Client: My target is a bacterial GYD domain-containing protein, possibly just one domain of it: MRYLLESPHTKEECLRELDEILEEGADVLNKFNWACASGEHTGYAIVDARDESEVLTMVPAFIRNKAKIIKLAQFTPEQIRSFH

My starting design is a 69-residue minibinder: NPEAGMSPEQRRLYRKYQRDHRLLQRFMISVLEMLEKEGYSPEEVADMRRKFERKLDELQAKIEAVAAS

Structure prediction before any mutation:
Amino acid sequence: MRYLLESPHTKEECLRELDEILEEGADVLNKFNWACASGEHTGYAIVDARDESEVLTMVPAFIRNKAKIIKLAQFTPEQIRSFH
Amino acid sequence: NPEAGMSPEQRRLYRKYQRDHRLLQRFMISVLEMLEKEGYSPEEVADMRRKFERKLDELQAKIEAVAAS
Repeated sequence: MRYLLESPHTKEECLRELDEILEEGADVLNKFNWACASGEHTGYAIVDARDESEVLTMVPAFIRNKAKIIKLAQFTPEQIRSFH
Repeated sequence: NPEAGMSPEQRRLYRKYQRDHRLLQRFMISVLEMLEKEGYSPEEVADMRRKFERKLDELQAKIEAVAAS
């Protein structure tokens, strides 16, 4: 299943979160996109996982309680055409 | 051609580490620019740069280890 992981944080938490995600490795780090330049202090990742618990392991423990996980659907062009 | 003598598994790892190294370099540049724009201190930016550079060095060592095996 595909999930959108949102990891909101304060400006003060940002450096610690970046540091801990960097320590997890390039595979985890490369999945995160950061919205801070748009004024929103949130990291975003699109993740394929078995369940939400697996997705949460990507977030450092100290900030997991703020994480939001949204189950995503993907539509093929064929499926989209069938809606009309 | 460092890949010429590699097994398929060694070649896969070599290419993975090179990709990770390139991606980490791009990510470092973006993160450090963001921190500067958001007003983090020069010391905080320099500390984060050193952490990224340490990770890049670790990947480079892995690339060299696979190429030497």

How does it sit on the target?

Consultant: The predictions do not settle on a reliable placement. Every structure and binding effect we discuss is computed, and none of these binders has been made or measured.

Client: The first round tries Y40N, in the loop between the binder's two helices. How does it fare?

Consultant: It is a predicted loss. Neither version has a dependable placement, so contacts cannot explain the cost of trading an aromatic ring for a small amide.

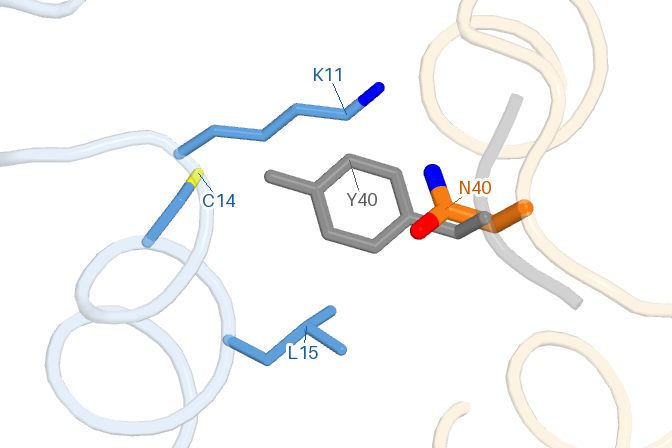
Y40N near target K11, C14 and L15, with the old side chain gray, the new one orange and target residues blue. Only one of the repeated predictions is pictured each time, with dashes for its possible hydrogen bonds; the description keeps to bonds found in a majority of the models.

Client: What about F52W, in the second helix?

Consultant: The score is about level, so F52 stays. The tryptophan rests against target L22 and L29, but the phenylalanine version is too uncertainly placed for comparison.

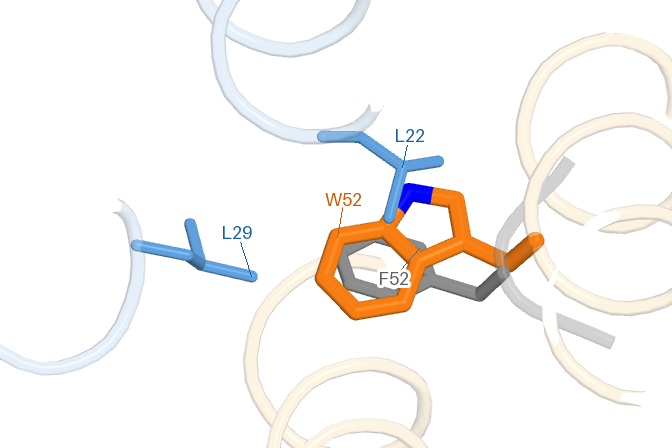
F52W with target L22 and L29.

Client: And V31E, in the first helix?

Consultant: That is inferior by the score. A charge may be unwelcome in place of a nonpolar side chain, but with both placements unresolved, that is a guess.

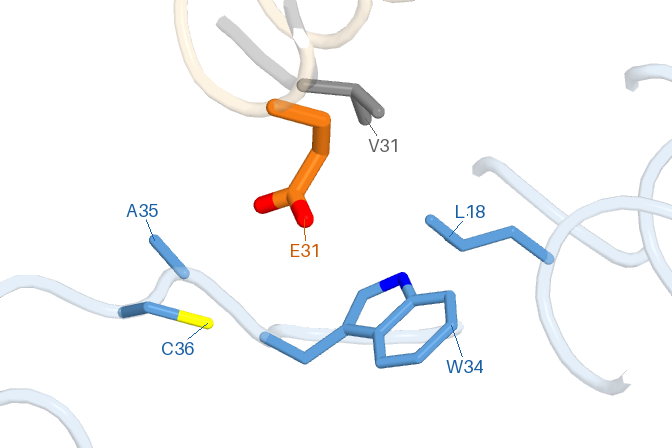
V31E with target L18, W34, A35 and C36.

Client: What does L23I do, in the same helix?

Consultant: It brings a predicted gain and becomes the working design. The binder now has a credible placement, with I23 against target A26 and N30. Isoleucine branches closer to the backbone than leucine and may fit better, though there are no reliable earlier contacts to compare.

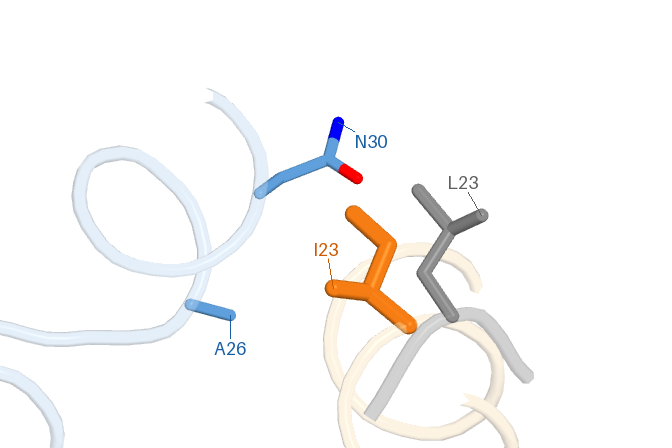
L23I with target A26 and N30.

Client: Back in the loop, how is Y40F?

Consultant: Essentially unchanged by the score, so Y40 stays. Tyrosine lies against target K11 and L15 and hydrogen-bonds to the K11 backbone. Phenylalanine loses that bond, keeps both neighbors and adds target C14, while binder E38 gains a hydrogen bond to target H41. Given the earlier loss with asparagine, the ring probably matters more than the hydroxyl.

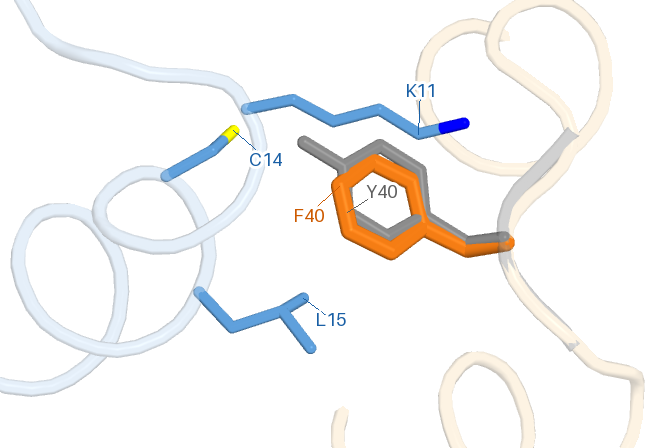
Y40F with target K11, C14 and L15.

Client: What happens with I23V?

Consultant: A predicted loss follows. The shorter valine keeps target N30 but no longer reaches A26. Binder L24, F27 and F52 also lose touch with target A26, N30 and L29 respectively, although F27 picks up W34. Branching alone seems insufficient without isoleucine's length.

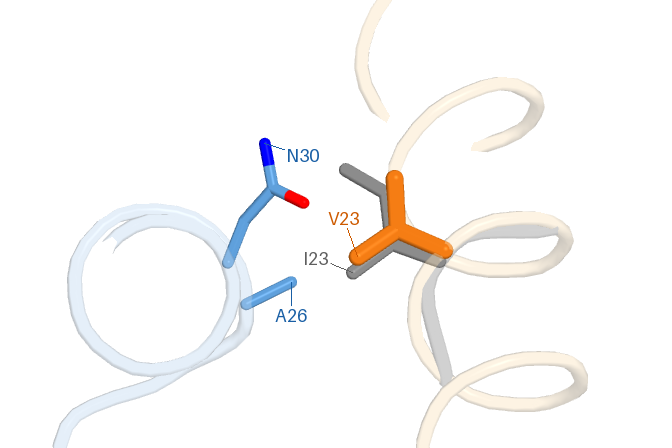
I23V with target A26 and N30.

Client: How about E38A, at the end of the first helix?

Consultant: It is superior by the score and joins the working design. Either residue touches target C36 and hydrogen-bonds to target K11 through its own backbone, which needs no glutamate. With alanine, binder M34 and K37 reach target A37, and the backbone of binder G39 bonds to K11. The smaller side chain may let this end settle closer.

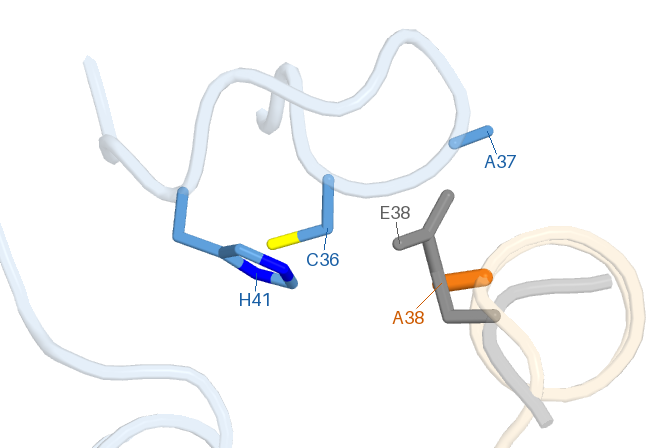
E38A with target C36, A37 and H41.

Client: And D57A, in the second helix?

Consultant: No real change is predicted, and D57 stays. Neither side chain makes lasting contact with the target.

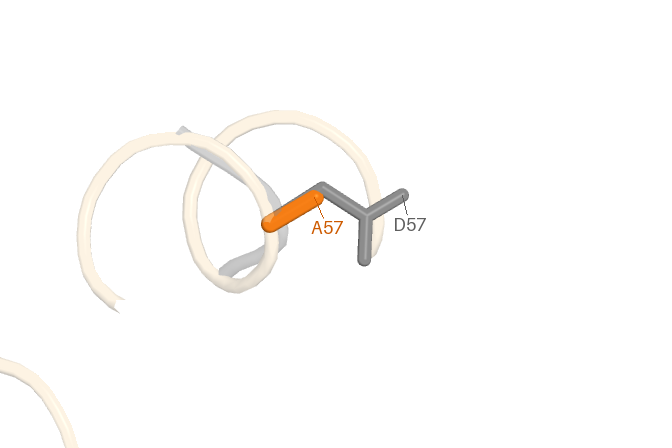
D57A, with no target residue close enough to draw.

Client: What does V31I give?

Consultant: A predicted gain, which is carried forward. Both residues meet target L18, so no new partner accounts for it. Isoleucine's extra carbon may fill this nonpolar spot more fully, and such a spot would also suit glutamate poorly.

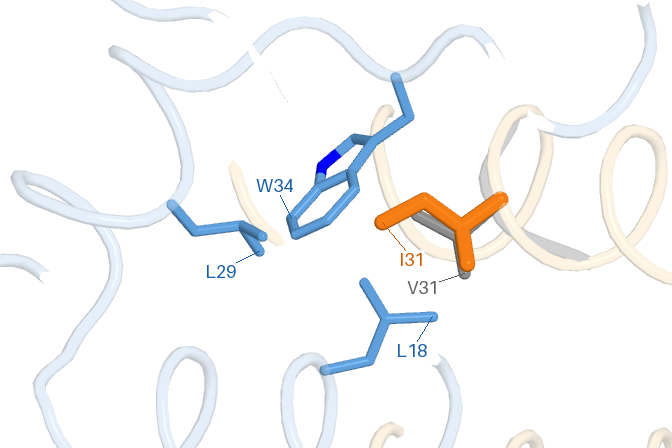
V31I with target L18, L29 and W34.

Client: What of A67E, near the binder's C-terminus?

Consultant: The score hardly moves, so A67 remains. The position is off the interface with or without the charge.

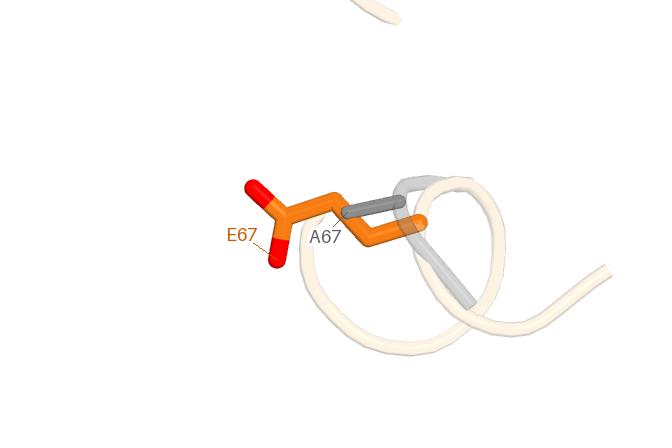
A67E, with no target residue near enough to show.

Client: How does I23H compare?

Consultant: It is inferior by the score. Isoleucine nestles against target A26 and N30, whereas histidine only grazes N30. Since leucine and valine also trail isoleucine, the site seems to select a particular shape, which a flat, polar ring lacks.

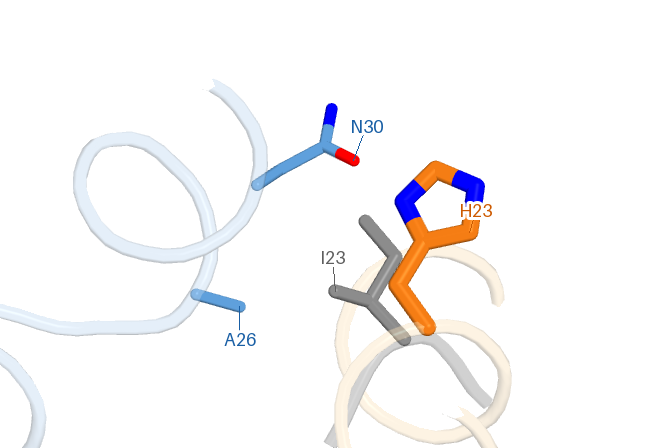
I23H with target A26 and N30.

Client: And next door, L24K?

Consultant: That comes out as a predicted loss. Lysine keeps leucine's contacts with target L22 and A26 and adds hydrogen bonds to the backbone of target L22 and E24. Binder K55 gains target E23, and binder D20 moves clear of the like-charged target D27. However, binder Y40 and F52 lose target H41 and L29 respectively. The new bonds may not repay those losses and the cost of partly burying a charge.

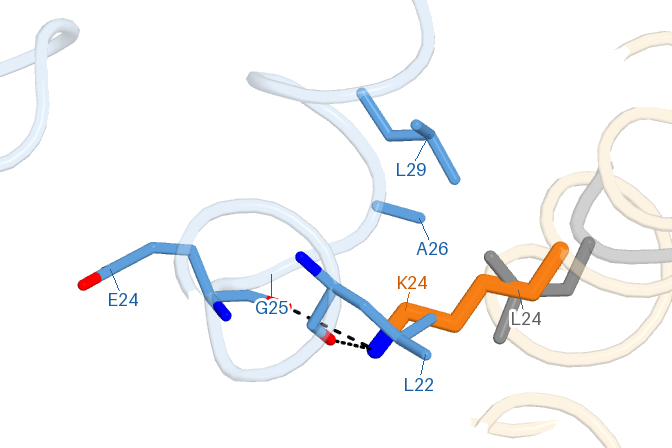
L24K with target L22, E24, G25, A26 and L29.

Client: Further along that helix, what does M34R do?

Consultant: It causes a large predicted loss. Methionine lies across target W34, C36 and A37, and arginine trades all that for a hydrogen bond to the W34 backbone. The backbone bond from binder A38 to target K11 goes too. A bulky, charged group probably cannot settle into this nonpolar patch.

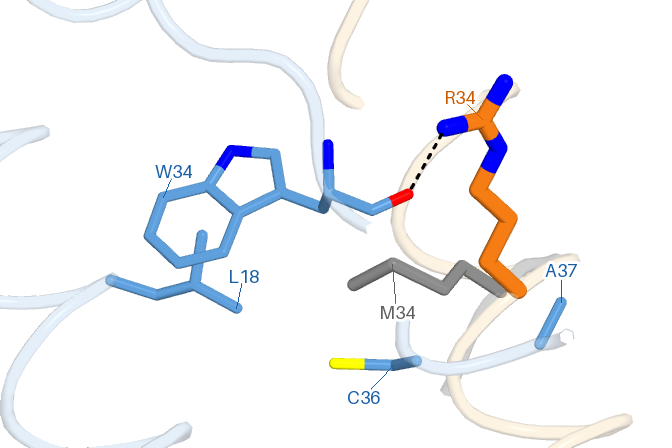
M34R with target L18, W34, C36 and A37.

Client: What about M48A, in the second helix?

Consultant: The replacement is inferior by the score. Methionine covers target L15 and L18, while alanine is too short to hold any contact, probably leaving a gap over those leucines.

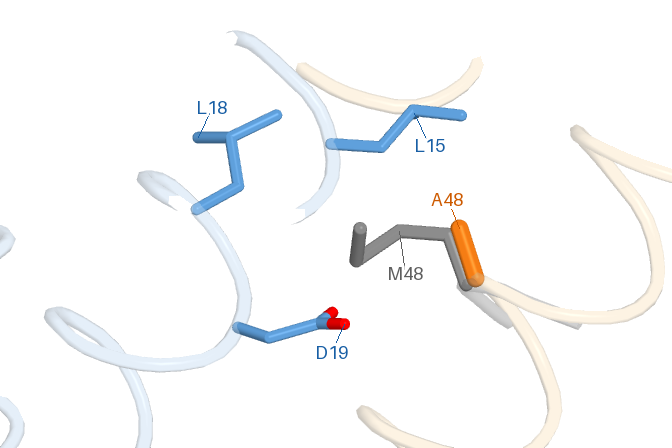
M48A with target L15, L18 and D19.

Client: How does F27K fare, in the first helix?

Consultant: It yields a predicted gain and enters the working design. Lysine keeps phenylalanine's contacts with target L29 and N30 and adds a hydrogen bond to the backbone of target F32. Binder I31 gains target W34 and binder K55 gains target E23, while binder Y40 loses target H41. Lysine's carbon chain seems to stand in for the ring while its tip finds a polar partner.

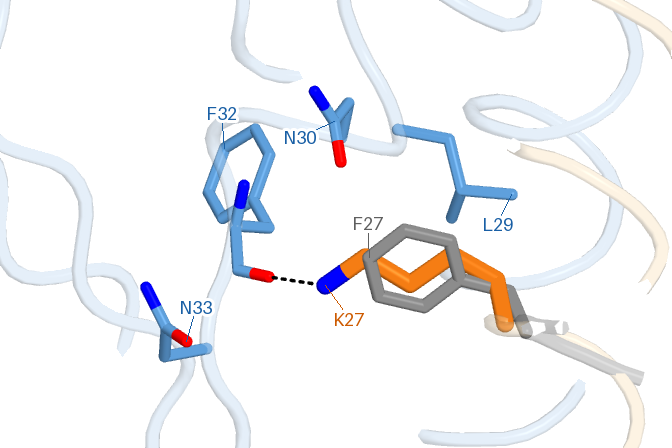
F27K with target L29, N30, F32 and N33.

Client: And D47G, in the second helix?

Consultant: It is about even by the score, so D47 stays. Neither residue engages the target, and glycine's tendency to loosen helices has no evident effect.

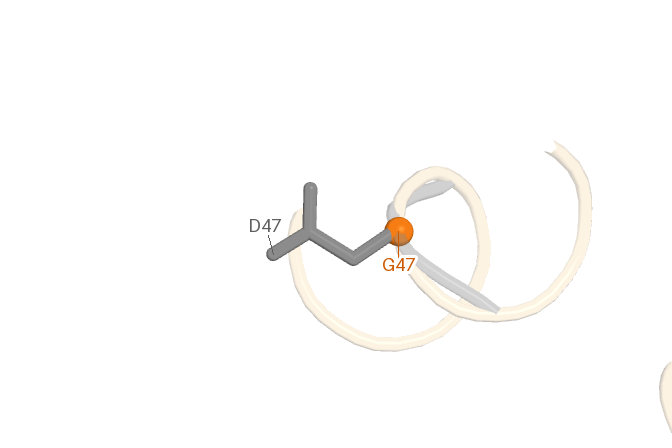
D47G, with no target residue within drawing range.

Client: What happens with R54A, on the same helix?

Consultant: The prediction is much the same, and R54 remains. Arginine forms a salt bridge with target E23, and alanine offers no contact in return. The bridge seems dispensable, perhaps because binder K55 also meets E23.

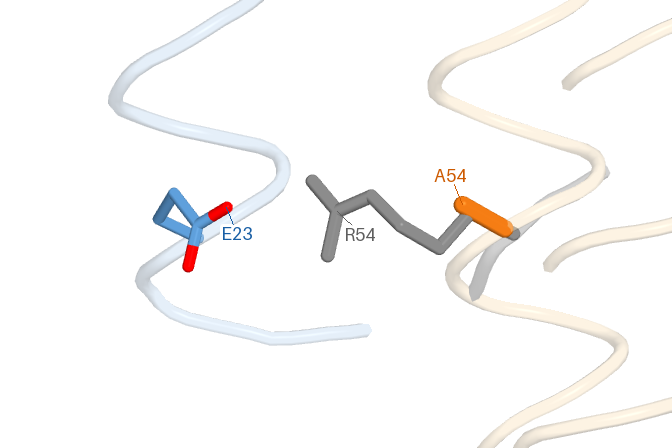
R54A with target E23.

Client: And E9A, early in the first helix?

Consultant: Neither a predicted gain nor a loss, so E9 stays. Both residues are clear of the target. Binder I31 picks up target L29, with no apparent benefit.

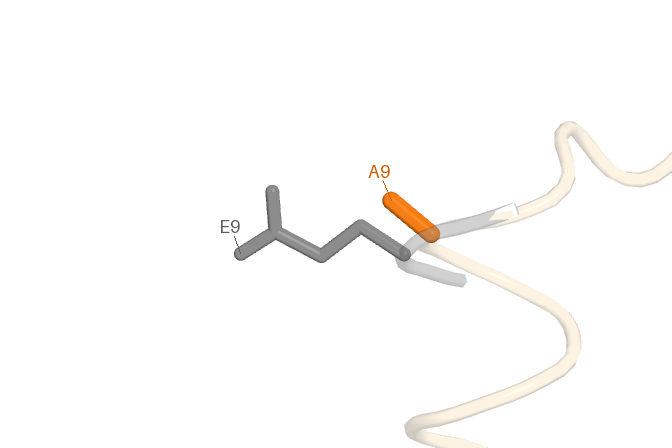
E9A, with no target residue close enough to appear.

Client: Which design is best overall?

Consultant: The one carrying L23I, F27K, V31I and E38A. It is far superior to the start by the score, and its interface is confidently predicted. Its sequence is: NPEAGMSPEQRRLYRKYQRDHRILQRKMISILEMLEKAGYSPEEVADMRRKFERKLDELQAKIEAVAAS

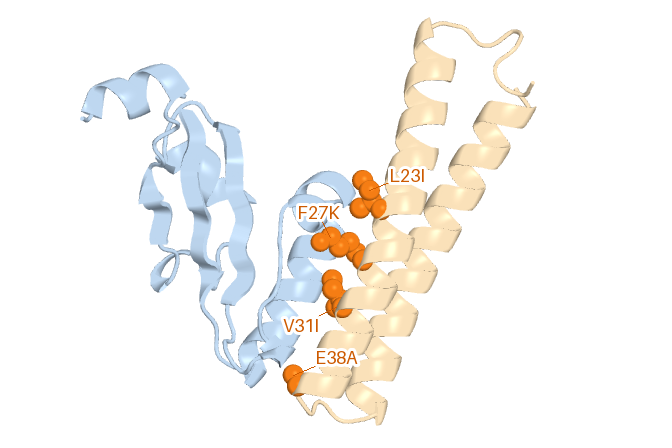
The final complex, with the target pale blue, the binder pale orange and side chains that differ from the start as orange spheres.

Client: So what does this target want from a binder?

Consultant: The predictions favor well-fitted nonpolar side chains from both helices, covering target L15, L18, L22, A26, L29 and W34. On the binder, that means isoleucine at 23 and 31, leucine at 24, methionine at 34 and 48, and an aromatic ring at 52. Binder L35 also covers target L15 and L18, though it was never varied.

Near target K11, they favor a small residue at binder position 38 and an aromatic ring at 40, with the backbone of 38 and 39 supplying hydrogen bonds. At binder position 27 they prefer lysine, whose tip reaches the target backbone.

Binder R19, K51 and K55 form modelled salt bridges with target D27, D19 and E23 respectively, but their value is untested, and removing the one from binder R54 changes little. The replacements at binder positions 9, 47, 57 and 67, away from the interface, also matter little.

The predictions argue against shortening binder residues 23 or 48, putting histidine at 23 or asparagine at 40, and placing charge at 24, 31 or especially 34. A new hydrogen bond appears worthwhile here only when the surrounding nonpolar fit is largely preserved.